# Shaping a minibinder for ribosome-binding factor A

Target, ribosome-binding factor A from Oscillospiraceae: MASTKIERLNEDIKRELISIVSQMKDPRLDCFLTIMRVETAPDLTNAKVHISVLEGDQACEDAIKALKKGQGFIRGELSKRLHIKRSPEFTFVKDEGAAYAQKINEILRNINKNDN

Starting binder: DEEDERHFEELMRLAGGDDKLRRRITELFRRLAGAKEYLRELRRRLANSSDGDERAELRRQIREVEIAINVTENGVENRLFILRRRAAQ

Predicted complex (target, then binder):
């Protein structure tokens, strides 16, 4: 049952992170960003956030740097929005879905082959 | 596809005169439409296939295309949320 509460927290964090990003001015966050998954540790001290950026791997790495730089702001906003005394520390990583941009390219290539 | 058209039009309106963003939105939605058409073709081929190896490969491809579409749609929805919020300020 602790996992059910953590799953709810993960979904709340996932939702609020997009809203918090909307308030951040770093231009590296001006991209089509998806938060794929949030994994909060059982003791609530740390959370891993998996992101994907449609513009590609370099844009994703740049977005990760921006999120990391803004971690203090993000944690402060989350504490306030979720009414918790202390937000977990976040580690932002490129998701397994980093291949999704490559898969879209493969889809486009397959469509072009069929047209030929 | 009606939803995609509404999202496209709203993103273009919110982009305003930002030509670089407008080109990215246009290319993104062309890719999304192509992926959805490809998914429909894969599903049609699966429905008409009785070869186990072909069916297994088609299911794998369908899963991959579905994930790519979902990631793209979520990215679009997130970008719309962000731009709507900025425009409201």
């Amino acid at each position: 049952m602790a996992s059910t509460k953590i799953e709810r927290l993960n979904e709340d964090i996932k939702r609020e992170l997009i809203s918090i990003v909307s308030q951040m001015k770093d231009p590296r966050l001006d991209c089509f960003l998806t938060i794929m998954r949030v994994e909060t540790a059982p003791d609530l001290t740390n959370a891993k956030v998996h992101i994907s950026v449609l513009e590609g791997d370099q844009a994703c790495e740049d977005a990760i740097k921006a999120l990391k730089k803004g971690q203090g702001f993000i944690r402060g906003e989350l504490s306030k929005r979720l009414h918790i005394k202390r937000s977990p520390e976040f580690t932002f990583v490129k998701d397994e879905g980093a291949a999704y941009a490559q898969k879209i390219n493969e889809i486009l290539r397959n469509i072009n082959k069929n047209d030929n | 596809d009606e939803e995609d058209e509404r999202h496209f039009e709203e993103l273009m309106r919110l982009a305003g005169g930002d030509d670089k963003l407008r080109r990215r939105i246009t290319e993104l939605f062309r890719r999304l439409a192509g992926a959805k058409e490809y998914l429909r073709e894969l599903r049609r081929r699966l429905a008409n296939s009785s070869d186990g190896d072909e069916r297994a490969e088609l299911r794998r491809q369908i899963r991959e295309v579905e994930i790519a579409i979902n990631v793209t749609e979520n990215g679009v929805e997130n970008r719309l949320f962000i731009l709507r919020r900025r425009a409201a300020q």

All structures and binding outcomes here are computed predictions, and none has been measured.

## The binding face of helices 2 and 3

Binder R31 rests against target L108, while binder V71 touches target M36 and Y100 and makes a backbone hydrogen bond to target T34. Does the R31I/V71S mutant at least match the starting design, our incumbent?

Prediction: No, it falls far short, with no reliable bound structure. Serine may be too polar for valine's hydrophobic surroundings.

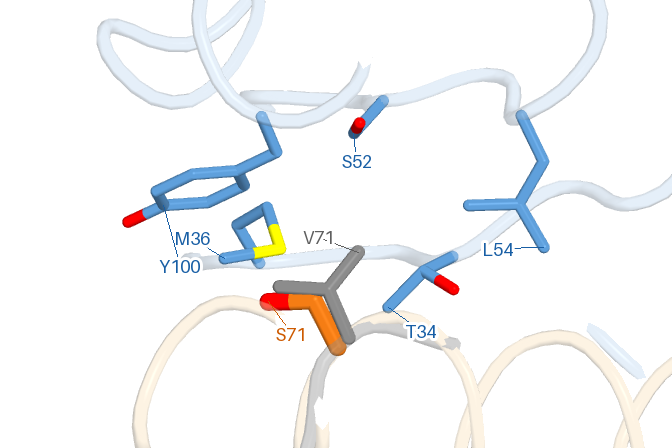
V71S, with the old side chain gray, the new one orange, and target residues including T34, M36 and Y100 blue. In every panel, a dashed line is a polar contact in that particular model; some don't hold up in repeat predictions, and the text doesn't count them.

Binder A68 grazes target I104, and binder R79 lies against target F32 and forms a salt bridge with target D30. Is A68W/R79H worth making?

Prediction: Probably not; expected binding falls sharply, and the binder cannot be placed with confidence. Tryptophan may crowd the interface, and histidine is unlikely to preserve the salt bridge.

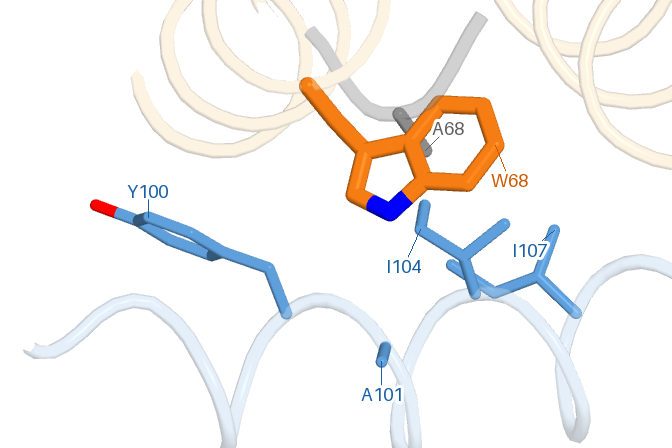
A68W beside target Y100, A101, I104 and I107.

Binder N78 touches target I18 and hydrogen-bonds to the backbone of target L33; binder R79 pairs with target D30. Would N78K/R79K leave binding unaffected?

Prediction: No, modelled binding drops steeply, leaving no dependable complex. Lysine keeps the charge at 79, but perhaps cannot reproduce either residue's hydrogen-bond geometry.

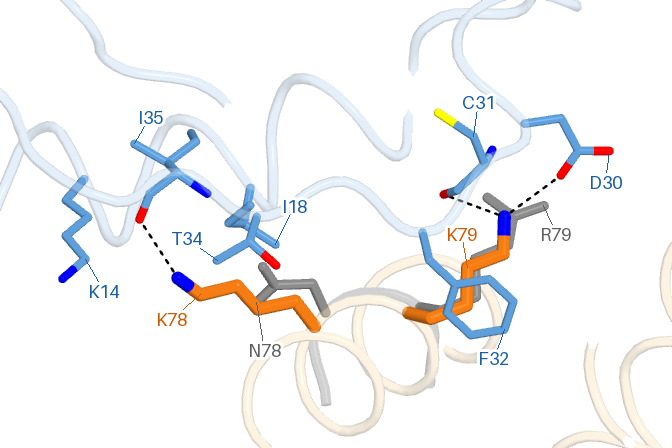
N78K and R79K near target I18, D30, F32 and T34.

Binder E27 has no lasting target contact, while binder F81 covers target I18 and S19. Is E27Q/F81I at least as good as the incumbent?

Prediction: No, it falls short. I81 keeps target I18 but loses S19, suggesting that the smaller side chain covers this helix less well.

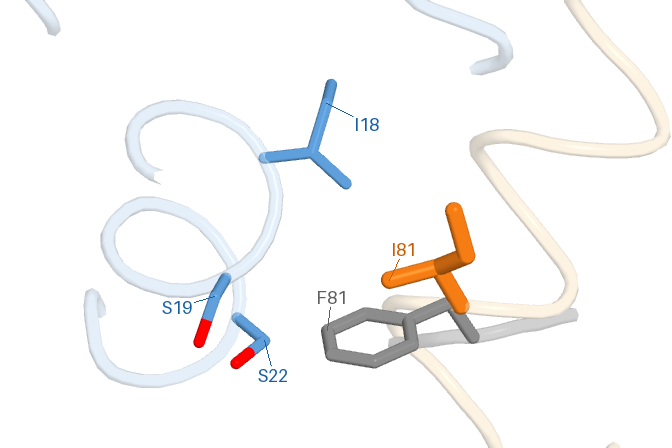
F81I beside target I18, S19 and S22.

Binder R31 still meets target L108, and binder V71 meets target T34, M36 and Y100. Is R31Q/V71S worthwhile?

Prediction: Probably not; a large loss of binding is expected, with no trustworthy placement. Both V71S mutants fare badly, which casts suspicion on serine, but both also remove R31.

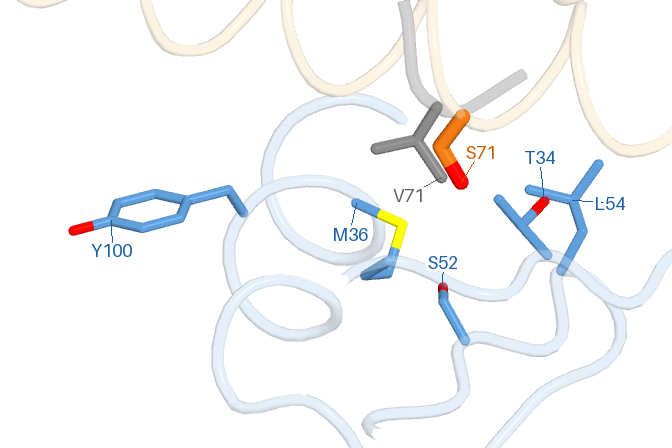
V71S among target T34, M36, L54 and Y100.

## Around target F32 and I18

Binder H7 makes no steady contact with the target, and binder I25 only brushes target F32. Would H7N/I25L leave binding unchanged?

Prediction: No, computed binding rises greatly, and this mutant becomes the incumbent. L25 settles against target F32, while N7 remains unengaged. Binder K20 gains a salt bridge to target D30, although some contacts with target L54 and T34 disappear. Leucine's different branching probably fits the aromatic ring better, but neither mutation is tested alone.

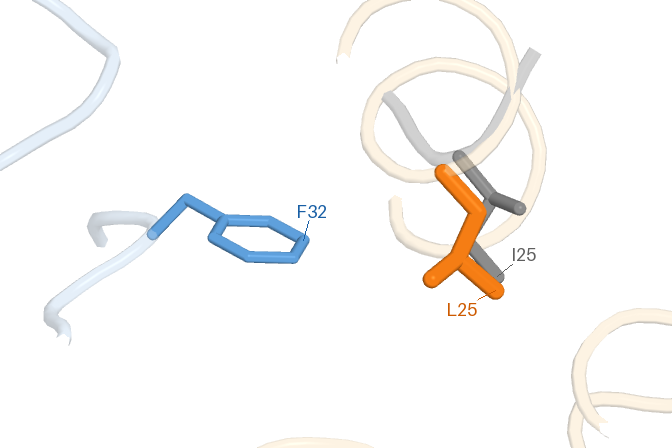
I25L beside target F32.

Binder R24 forms salt bridges with target D30 and E55 and touches target C31 and F32. Binder N78 now contacts target I18, T34 and the I35 backbone. Does R24M/N78H clear the incumbent's bar?

Prediction: No, it misses by far. The binder shifts, putting M24 against target F32 and E55, and H78 against target V21 and L33. Losing both original residues' polar anchors may explain the movement.

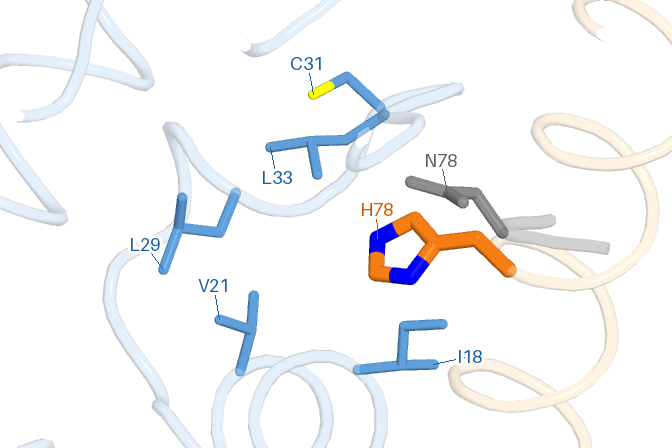
N78H near target I18, V21 and L33.

Binder R31 now touches target L54 and N105, binder A35 skims target I104 and L108, and binder N78 hydrogen-bonds to the target's I35 backbone. Is R31D/A35W/N78R worth adopting?

Prediction: Probably not; predicted binding falls heavily. W35 contacts target A101, I104 and N105, D31 scarcely reaches target N105, and R78 bonds to the backbone of target L29 and C31. The binder shifts and loses salt bridges to target D30, which may outweigh its new contacts.

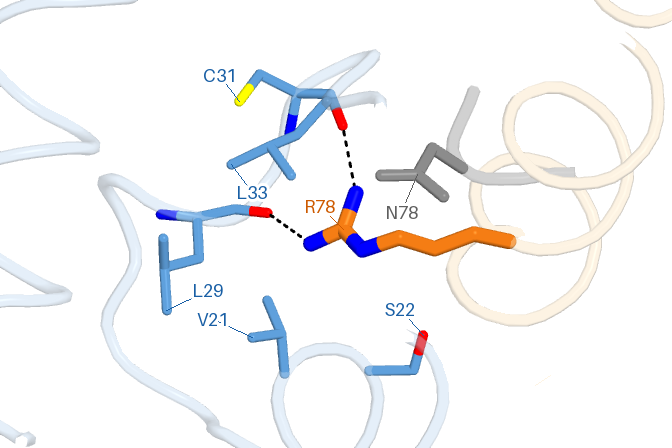
N78R near target L29, C31 and L33.

Binder G34 and N70 lightly touch target L108 and M36, respectively, while binder I82 rests on target I18 and S22. Would G34E/N70Q/I82L leave binding unaffected?

Prediction: Yes, expected binding is essentially unchanged, and the incumbent stays. L82 keeps the same partners, Q70 has none, and E34 hydrogen-bonds to target N112. Losses elsewhere, including a bond to target K14, may cancel that gain.

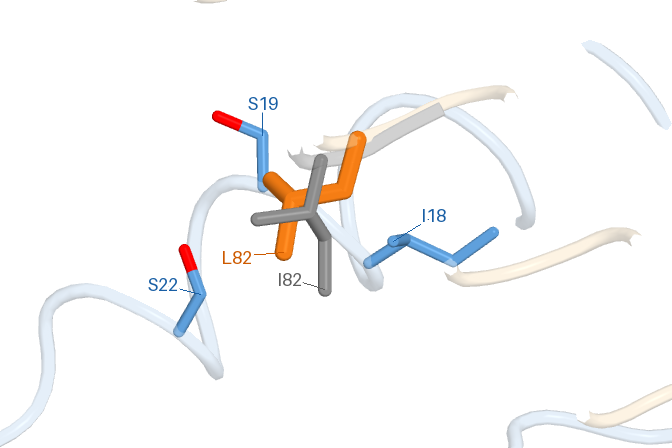
I82L beside target I18, S19 and S22.

## Helix 2 and the end of helix 3

Binder L14 has no stable target contact, and binder E27 grazes target L54. Binder R31 touches target L54 and N105, close to the similarly charged target R109. Does L14F/E27Q/R31M at least equal the incumbent?

Prediction: No, it is far worse. M31 reaches target A101 and I104, while F14 and Q27 find no steady partner. Any relief of charge repulsion seems outweighed as the binder shifts and its K20 and R24 release target D30.

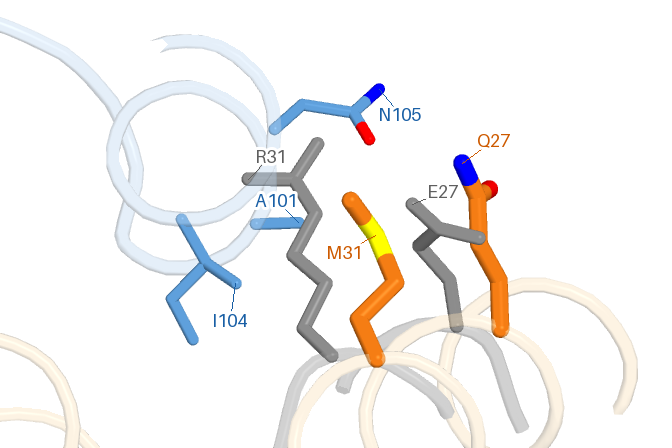
R31M and E27Q with target A101, I104 and N105.

Binder L28 leans on target F32, and binder F81 on target R15 and I18. Is L28H/F81I worth it?

Prediction: Probably not; modelled binding is much weaker, with no credible complex. Histidine may suit the target's ring poorly, and F81I again reduces hydrophobic coverage.

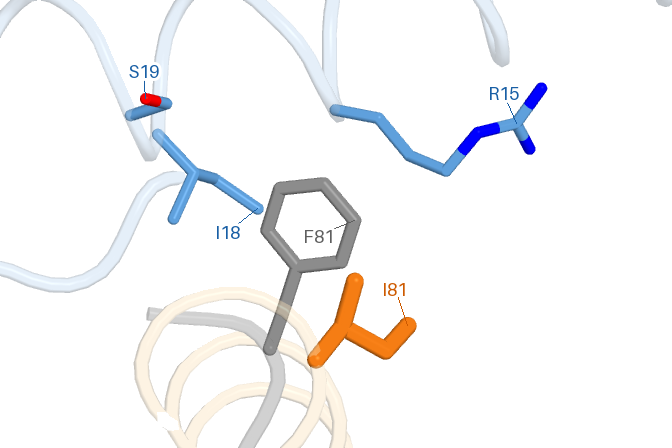
F81I beside target R15, I18 and S19.

Binder L25 sits against target F32, while binder G34 just reaches target L108. Would binding stay the same with L25W/G34W?

Prediction: No, it is expected to drop sharply. No reliable arrangement shows why, though either tryptophan could be too bulky.

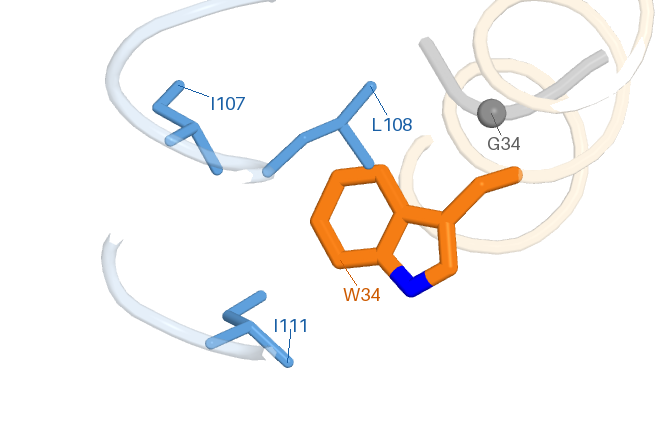
G34W near target I107, L108 and I111.

Binder N70 and R86 brush target M36 and S22, respectively, and binder F81 covers target R15 and I18. Does N70T/F81M/R86K measure up to the incumbent?

Prediction: No, it falls far below, and its placement is uncertain. Losing the aromatic ring is a plausible cause, but the other mutations may contribute.

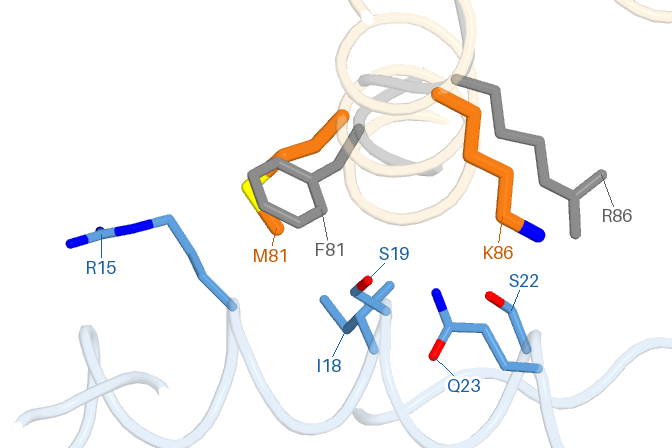
F81M and R86K near target R15, I18 and S22.

## Target F32 and the adjoining strand

Binder L25 contacts target F32, binder V65 contacts target I104, and binder G75 skims target F32 and T34. Is L25I/V65T/G75A worth making?

Prediction: Probably not; binding is predicted to fall. A75 meets target F32 and L54 and makes a backbone hydrogen bond to target T34. However, I25 only grazes target F32, T65 only grazes target I107, and salt bridges to target D30 disappear. This fits a preference for leucine at 25 without proving it.

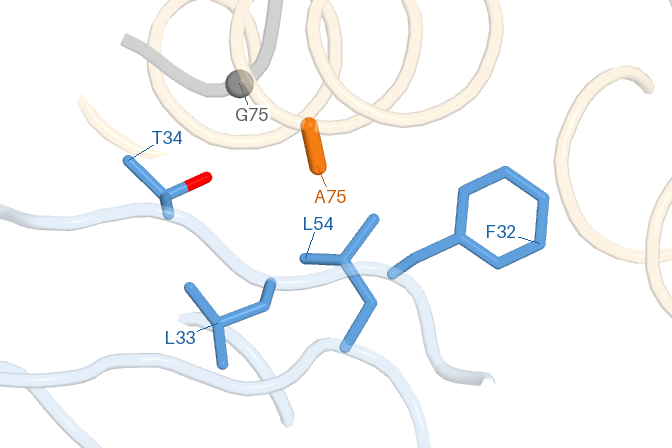
G75A among target F32, T34 and L54.

Binder L25 and R79 both touch target F32, and R79 also hydrogen-bonds to the target's L33 backbone. Would L25D/R79Y leave binding as it is?

Prediction: No, computed binding drops greatly. Y79 lies across target D30, C31 and F32 without that bond, and D25 hardly reaches target F32. Aspartate probably suits the hydrophobic ring poorly, and salt bridges to target D30 are lost again.

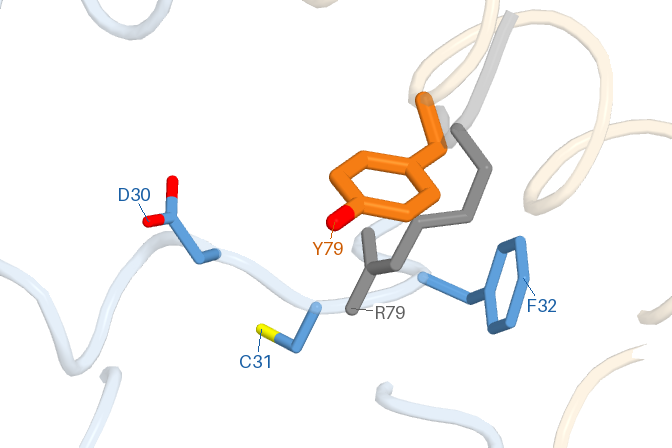
R79Y beside target D30, C31 and F32.

Binder V65 touches target I104, binder T72 has no steady partner, and binder N74 touches target M36 and hydrogen-bonds to target K14. Does V65T/T72Y/N74V clear the incumbent's bar?

Prediction: Yes, it surpasses the incumbent and replaces it. Y72 reaches target L54 and A101 and hydrogen-bonds to the latter's backbone, while V74 lies against target T34 and M36. This added packing plausibly outweighs the lost bond to target K14 and the faint contact of T65 with target I104.

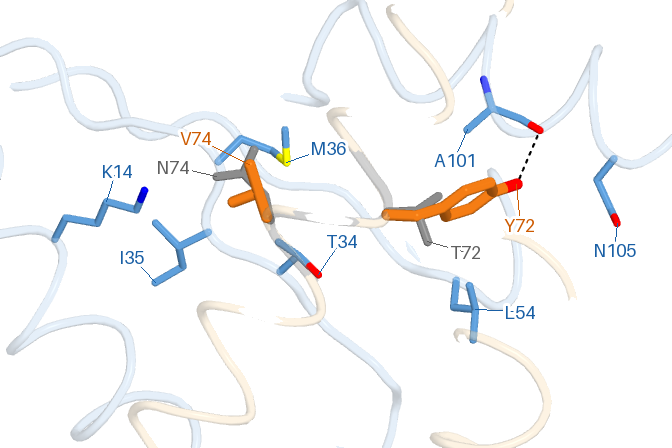
N74V and T72Y among target T34, M36, L54 and A101.

## What this target wants

The best design carries H7N, I25L, V65T, T72Y and N74V. Its interface is confidently modelled, and it is predicted to bind far better than the starting binder.

Final binder: DEEDERNFEELMRLAGGDDKLRRRLTELFRRLAGAKEYLRELRRRLANSSDGDERAELRRQIRETEIAINVYEVGVENRLFILRRRAAQ

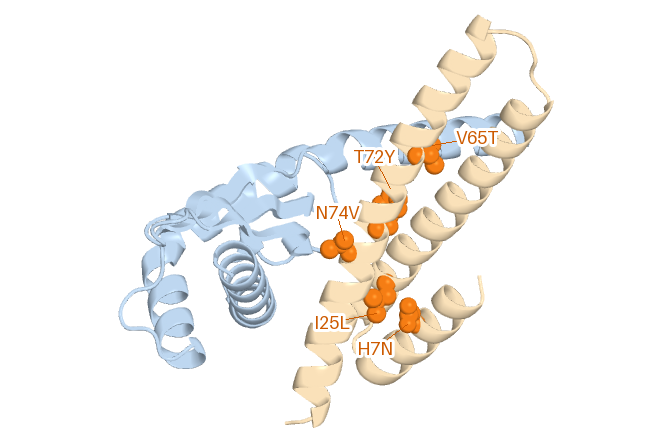
The final complex, with the target pale blue, the binder pale orange, and side chains that differ from the start as orange spheres.

The predictions favor leucines at binder positions 25 and 28 against target F32, with binder K20 and R24 supplying positive charge to target D30. Along helix 3, they favor valines at 71 and 74 over target M36, and tyrosine at 72 spanning target L54 and A101. Binder N78 and R79 provide hydrogen bonds to the target's strand backbone. Target I18 appears best served by phenylalanine at binder position 81 and isoleucine or leucine at 82. Binder Y38, never varied, covers target I104, I107, L108 and I111.

Because every mutant combines changes, these individual preferences remain inferences. The predictions discourage polar replacements at binder positions 25, 28 and 71, tryptophan at the sites tried, and substitutions of R31, N78, R79 or F81. They also discourage gaining new contacts at the expense of the salt bridges from binder K20 and R24 to target D30.